Mutating a minibinder against shikimate kinase

The target is shikimate kinase from the Terrabacteria group: MRSALAAGNHIMLPEIRSDRRPNLVLIGFMGTGKSTIGRLCARRLDMEFRDSDALIEQRTNLSIPQIFAEKGEPWFRRIERIIIEELASHQGLVIATGGGVPLDPTNVERLRASGLLVLLRAQPDVILERVGPVHKRPLLAQGTDPKERIRTLLAEREAAYRKAAHCVVDTSHCSPEESAEKVVLLYKVTQGG

The starting minibinder is: MSFPPALFRGLKVAGREFLPGKRSLEELSEEEYQEGVEVLQALFGLSEEEAREAIEIVLRARQ

Co-folded model of the target and the binder:
């Protein structure tokens, strides 16, 4: 009987052999447009797009809020590290990462070795407008003032975000298409360089 | 038994996160073992049998 593990690419991301380009990794707070802008970048670059939070939900069959409620944040961060390692082992991907990913130096090291990290930023009121229902965001569902919670979390995370990133793009006053154009330009300049 | 290299790398990373410092099955509580099985099934699409085999292989690789 063949080893059951010989068929072990059922849900592992396939290797894209024809694309040897470094990854383009979008980091930043929730609501800065990482997934939307990431898809646009992937289209413009003819690269595959992956979202780390979406991949976690697909693999676990649980939403992020369910994971926090049922398993806790430390469990989620362990799963997240595993998923980031998988993504970083590939080439030619545009990767949108969860907002907590850059807080772990191990994640940052893996991702920087794989490609270019671009921090997407936005003002707190813009983030609040874009995140939609706050109850779907475990870190924002705590407390009574979501905008103040956003401002506090951003202040706590800013140093880690800046340390992790190679480049920064502010999305506050840009359409997603304009932001993607800026990100793609930065990526191409780095490759051309 | 051999893994595809990418799967084996993924299994080793998962083992570090959920079976830290363990080198044999005897070092695992039933709860740790079951959690490892569940995580490997979820993250890599393994059957329970495949996940049990993967745990043994990961632990053996640490020896």
């Amino acid at each position: 009987m063949r080893s059951a593990l010989a068929a072990g690419n059922h849900i592992m991301l396939p290797e894209i052999r024809s694309d040897r380009r470094p990854n383009l990794v979008l980091i930043g707070f929730m609501g800065t447009g990482k997934s939307t802008i990431g898809r646009l970048c992937a289209r413009r670059l003819d690269m595959e797009f992956r979202d780390s939070d979406a991949l976690i939900e697909q693999r676990t069959n649980l939403s992020i809020p369910q994971i926090f409620a049922e398993k806790g944040e430390p469990w989620f961060r362990r799963i997240e590290r595993i998923i980031i390692e998988e993504l970083a082992s590939h080439q030619g991907l545009v990767i949108a990462t969860g907002g907590g990913v850059p807080l772990d130096p191990t994640n940052v090291e893996r991702l920087r070795a794989s490609g270019l990290l671009v921090l997407l930023r936005a003002q707190p009121d813009v983030i609040l407008e874009r995140v939609g229902p706050v109850h779907k965001r475990p870190l924002l569902a705590q407390g009574t003032d979501p905008k103040e919670r956003i401002r506090t979390l951003l202040a706590e995370r800013e140093a880690a975000y800046r340390k992790a990133a190679h480049c920064v793009v502010d999305t506050s006053h840009c359409s997603p298409e304009e932001s993607a154009e800026k990100v793609v330009l930065l990526y191409k300049v780095t490759q051309g360089g | 038994m051999s893994f595809p290299p990418a799967l084996f790398r993924g299994l080793k990373v998962a083992g570090r996160e959920f079976l830290p410092g363990k080198r044999s099955l005897e070092e695992l509580s039933e709860e740790e073992y079951q959690e490892g099985v569940e995580v490997l099934q979820a993250l890599f699409g393994l059957s329970e049998e495949e996940a049990r085999e993967a745990i043994e292989i990961v632990l053996r690789a640490r020896q």

All structures and outcomes here are computed predictions about the binding interface, not measurements.

Trial 1. Weaker or stronger: the binder with F3W/E38L/L46K?

Result: Far weaker, by prediction. In the starting design, binder loop residue F3 rests against target L5, which binder L46 also grazes, while E38 in helix 2 just reaches target K71. The variant cannot be placed reliably on the target, so no new contacts reveal which mutation does the harm. The starting design remains the baseline, the best design so far.

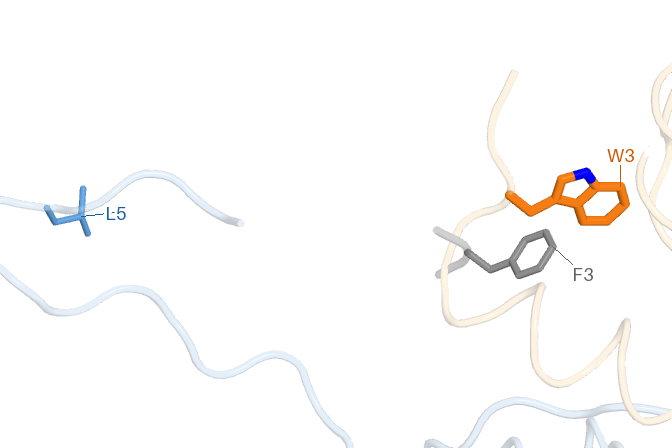
Binder F3W beside target L5, with the old side chain gray, the new one orange and the target residue blue. Each close-up shows one of several predicted models, with close polar atoms joined by dashes; the description keeps to bonds found in a majority of the models.

Trial 2. Does S2R/G10H do anything to binding at all?

Result: Yes, it greatly strengthens predicted binding. G10 in binder helix 1 has no lasting contact, whereas the new histidine hydrogen-bonds to target E85 and lies against target E86. Binder loop position 2 stays free of the target as either serine or arginine. Histidine, a hydrogen-bond donor suited to this acidic patch, is the likelier cause, though neither mutation is tested alone. The gain comes even as binder M1, F44 and E50 lose their packing against target L5, M12 and A4, respectively. Both mutations enter the baseline.

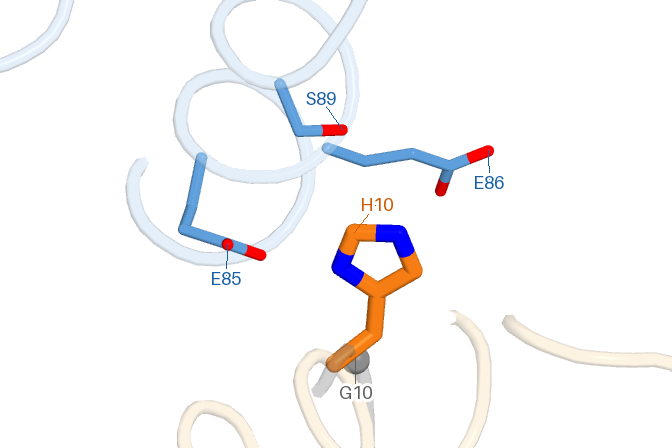
Binder G10H with target E85, E86 and S89.

Trial 3. Does H10T/A42L strengthen binding to the target?

Result: No, modelled binding gets much weaker. Binder T10 keeps the hydrogen bond to target E85 but gives up the packing against E86. In helix 2, binder A42 only brushes target R59 and T60, while leucine settles against T60. Binder V13 also gains contact with target R110. Threonine may be too small to replace the histidine ring, but A42L could share the blame. The baseline stays.

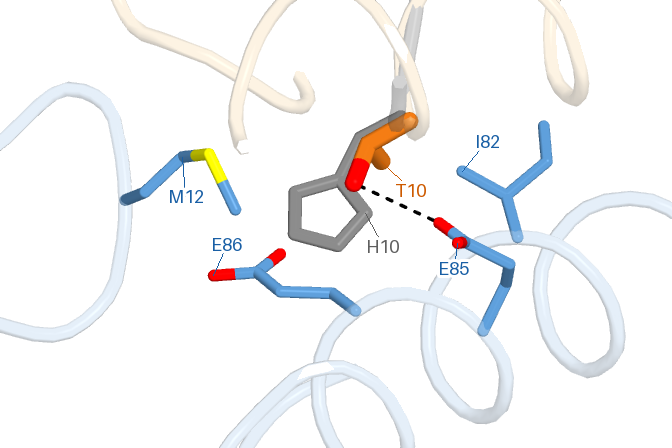
Binder H10T with target M12, I82, E85 and E86, the old binder overlaid on the new pose.

Trial 4. Could Q34R/Q41R weaken the interaction with the target?

Result: Yes, it is predicted to weaken it greatly. Neither position in binder helix 2 touches the target consistently, before or after, yet the binder shifts on the target. Direct contacts do not explain the loss. One possibility is that added positive charge is unwelcome near an arginine-rich site. Both mutations are dropped.

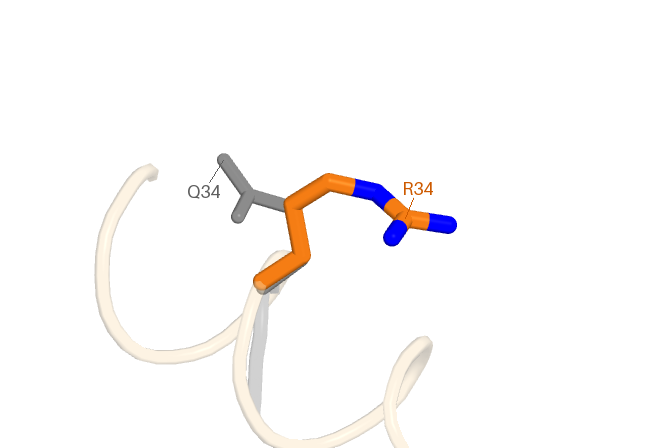
Binder Q34R, the old binder overlaid on the new pose, with no target residue near enough to draw.

Trial 5. Is the M1S/R23T/E35D variant a stronger binder?

Result: Yes, it is computed to be stronger. Binder loop positions 1 and 23 make no lasting contact in either form. In helix 2, the shorter D35 accepts a hydrogen bond from target W75 just as E35 does. The contacts offer no clear reason for the gain, and no single mutation can take the credit. All three join the baseline.

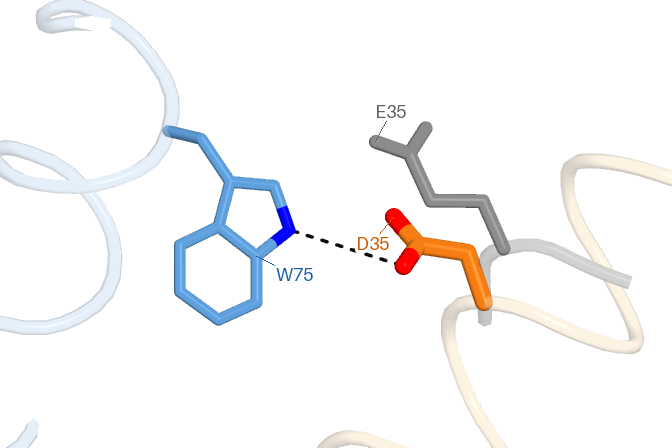
Binder E35D beside target W75.

Trial 6. Is F18Y/L43D bad news for binding?

Result: Yes, very bad news in the prediction. In the baseline, F18 of binder helix 1 nestles among target W75, R78, I79 and I82. L43 of helix 2 lies against target R59, I79 and I82 and makes a backbone hydrogen bond to R59. The variant yields no trustworthy bound arrangement. Burying a hydroxyl or a charge on this largely hydrophobic patch is probably costly, though the two effects cannot be separated. The baseline is unchanged.

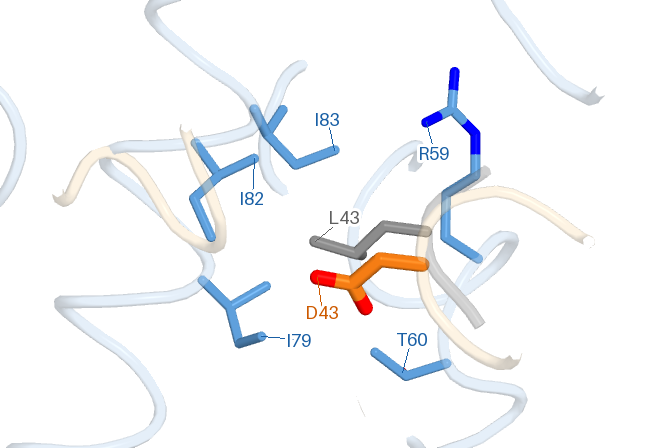
Binder L43D, overlaid on the earlier pose, with target R59, T60, I79, I82 and I83.

Trial 7. Weaker or stronger: the binder with R9V/F18V/A42L?

Result: Much weaker, as modelled. In the baseline, R9 of binder helix 1 forms a salt bridge with target E85, which valine cannot make. Binder V18 merely grazes target I82, where phenylalanine spans the patch, and binder position 42 only skims target R59 either way. The binder shifts, its E17 stops packing against target R78, and its L46 and E50 lose contact with target H10. Losing the ring and the salt bridge plausibly both matter. None of the mutations is kept.

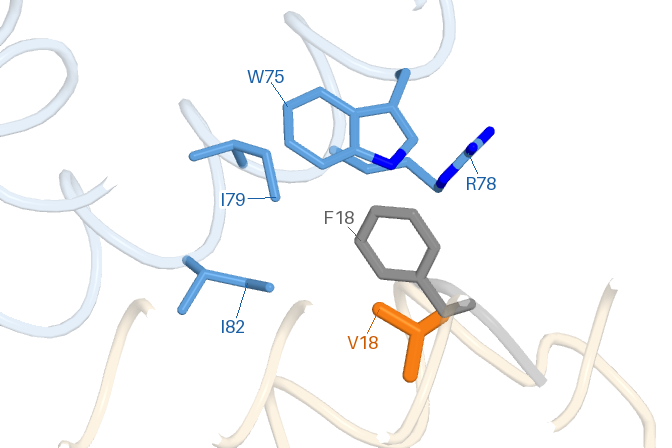
Binder F18V with target W75, R78, I79 and I82.

Trial 8. Does H10Y/E17D/F18S do anything to binding at all?

Result: Yes, it sharply weakens predicted binding, and no dependable complex emerges. All three positions lie on the contact face of binder helix 1. In the baseline, binder H10 engages target E85 and E86, and F18 covers the hydrophobic patch. Binder E17 lies along target R78, R81 and I82, forming a salt bridge with R81. Aspartate may lack the reach of glutamate, and serine offers little nonpolar surface, but their effects are entangled with that of H10Y. The baseline holds.

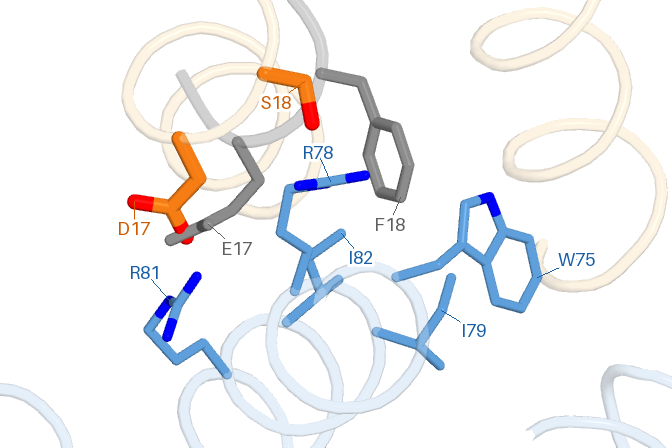
Binder E17D/F18S, overlaid on the earlier pose, with target W75, R78, I79, R81 and I82.

Trial 9. Does E38W/L43V/F44L strengthen binding to the target?

Result: No, binding is expected to get far weaker. In baseline helix 2, E38 just reaches target K71, L43 sits against target R59, I79 and I82, and F44 touches target I82 while its backbone hydrogen-bonds to that of target I11. The variant's placement is too uncertain to read contacts from. Smaller side chains at 43 and 44 may fill the interface poorly, or the bulky tryptophan may interfere. All three mutations are discarded.

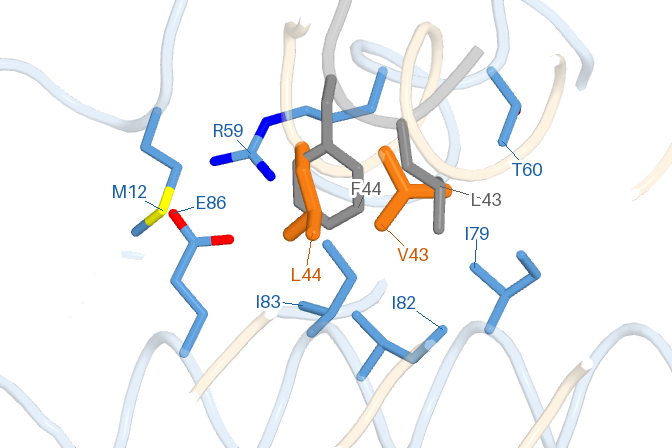
Binder L43V/F44L with target residues including M12, R59, I79 and I82.

Trial 10. Could V13W/R16W weaken the interaction with the target?

Result: Yes, the predicted loss is large. In helix 1, binder V13 fits against target I82 and E85, whereas tryptophan meets E85 and R110 and leaves I82. Binder R16 sits near the like-charged target R110; W16 removes that pairing but finds no stable contact. Binder E50 also loses its hydrogen bond to target H10. Any relief of repulsion seems outweighed, perhaps because position 13 needs a compact side chain. The baseline stays.

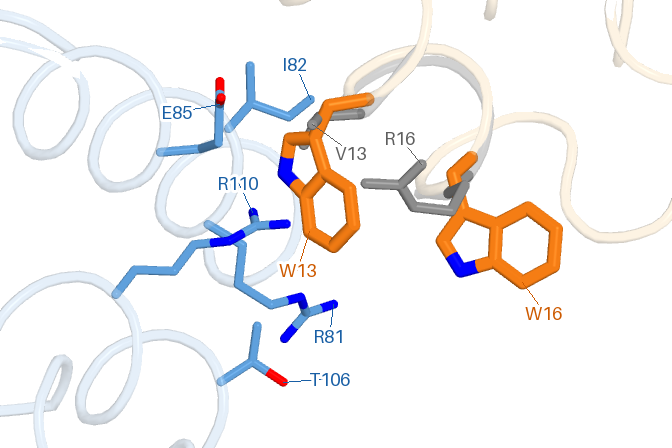
Binder V13W/R16W with target R81, I82, E85, T106 and R110.

Trial 11. Is the P4S/L25P variant a stronger binder?

Result: No, it is predicted to bind about as well. Both positions are in binder loops. P4 brushes target H10, S4 has no lasting contact, and position 25 has none in either form. Binder F3 gains packing against target H10, while binder D35 loses its hydrogen bond to target W75 and F44 its packing against target I82. These changes may be minor or may offset one another. Neither mutation is carried forward.

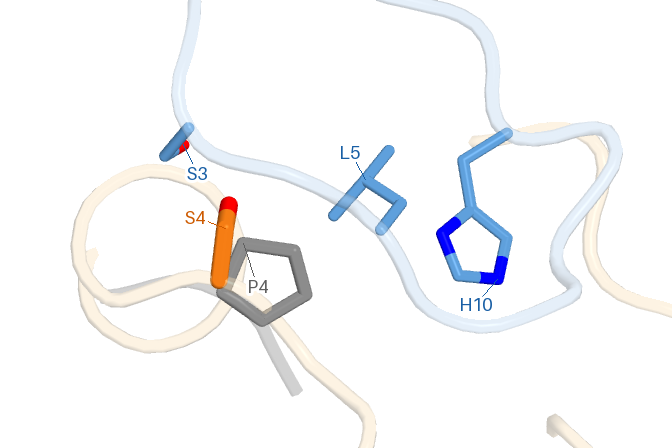
Binder P4S with target S3, L5 and H10.

Trial 12. Would H10L/V13E be bad news for binding?

Result: Yes, computed binding is much weaker. Binder L10 rests against target E85 and E86 but cannot make histidine's hydrogen bond. Binder E13 still touches target I82 and gains a salt bridge with R110, though it no longer lies against E85. Elsewhere, binder E50 picks up target L5, but the hydrogen bond from binder D35 to target W75 disappears, as does packing of binder V39 against target I79 and binder L43 against target R59. A negative charge near target I82 and E85 may cost more than the salt bridge returns, and H10L may add to the loss. The baseline stands.

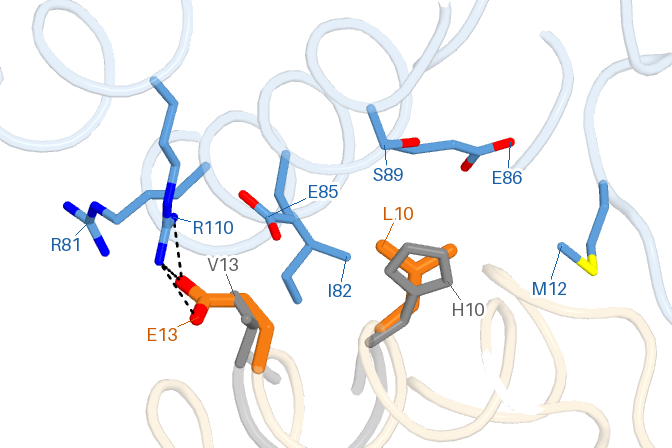
Binder H10L/V13E with target residues including I82, E85, E86 and R110.

Trial 13. Weaker or stronger: the binder with L7H/D35M?

Result: Far weaker in the prediction. L7 in binder helix 1 lies against target H10 and M12, while histidine there finds no regular partner. The binder takes a different pose, with its M35 against target K182, L185, L186 and V189 in place of the hydrogen bond from D35 to target W75. That bond vanishes in trial 11 with little net effect, so losing L7 or adding a hydrophobic methionine may matter more. Neither mutation is kept.

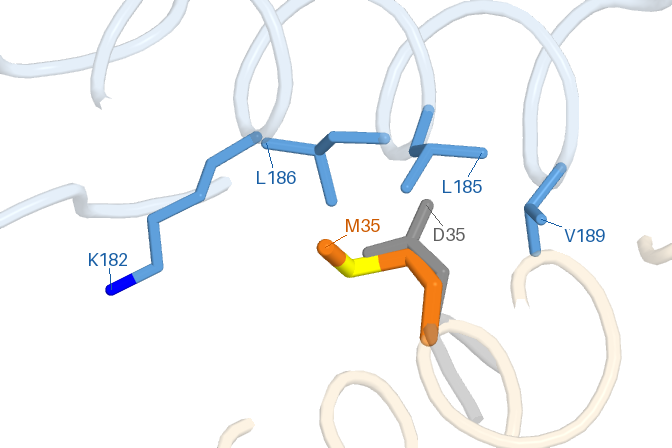
Binder D35M with target K182, L185, L186 and V189, the old binder overlaid on the new pose.

Trial 14. Does R9Y/A14S/E17W do anything to binding at all?

Result: Yes, it weakens modelled binding severely, leaving no credible placement on the target. The mutations remove the helix 1 charges behind the salt bridges from binder R9 to target E85 and from binder E17 to target R81. They also put a hydroxyl where binder A14 meets the nonpolar target I82. Any of these could contribute. The baseline is retained.

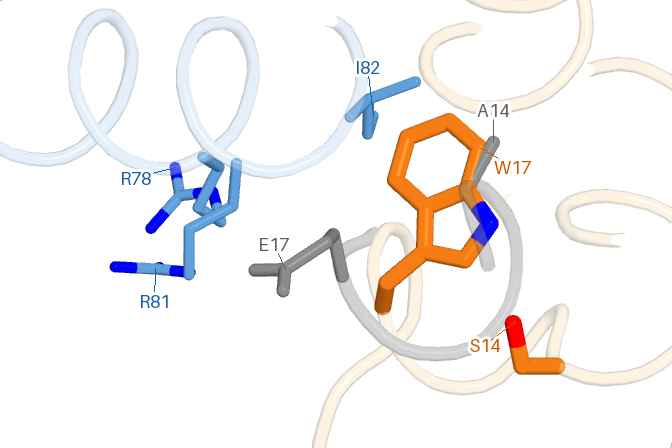
Binder A14S/E17W, overlaid on the earlier pose, with target R78, R81 and I82.

Trial 15. Does F18I/D35L/L43Y strengthen binding to the target?

Result: No, predicted binding gets far weaker, and the variant has no reliable pose. Isoleucine lacks the ring that binder F18 spreads across target W75, R78, I79 and I82, and a leucine side chain cannot accept the hydrogen bond from W75. Tyrosine may crowd the space binder L43 fills by target R59 and I79. Their separate effects are unknown, and the baseline stays.

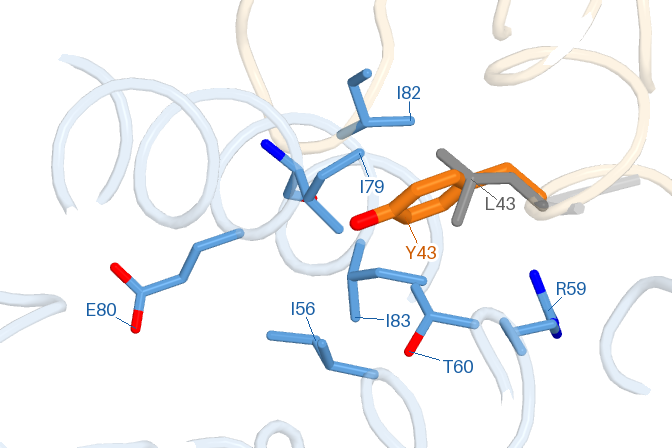
Binder L43Y, overlaid on the earlier pose, with target residues including R59, T60, I79 and I82.

The best design is the baseline from trial 5, which carries M1S/S2R/G10H/R23T/E35D. Its interface is modelled with confidence, and it is predicted to bind far better than the starting design.

Its sequence is: SRFPPALFRHLKVAGREFLPGKTSLEELSEEEYQDGVEVLQALFGLSEEEAREAIEIVLRARQ

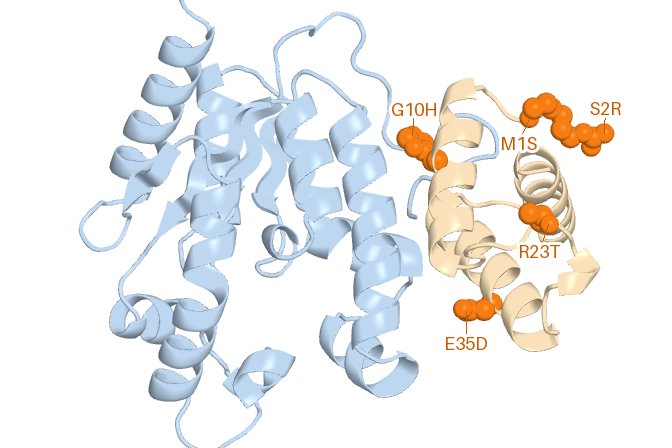
The whole final complex, with the target pale blue, the binder pale orange and the side chains that differ from the start as orange spheres.

The predictions favor a binder that covers the hydrophobic patch of target W75, I79 and I82 with closely fitted nonpolar side chains: phenylalanine at binder position 18, leucine at 43 and compact residues at 13 and 14, supported by V39 and F44. Binder L7 extends the packing to the target loop at H10 and M12. Around this core they favor matched polar partners, with binder histidine 10 at target E85 and E86, arginine 9 at target E85, and glutamate 17 at target R81. An acidic binder residue at 35 suits target W75, though its hydrogen bond appears dispensable.

Because every trial combines mutations, each single-position preference is an inference. With that caution, the predictions argue against shrinking binder positions 18 and 43 or making them polar, placing bulk or negative charge at 13, replacing the histidine at 10, removing the salt bridges of helix 1, and adding arginines at 34 and 41 together.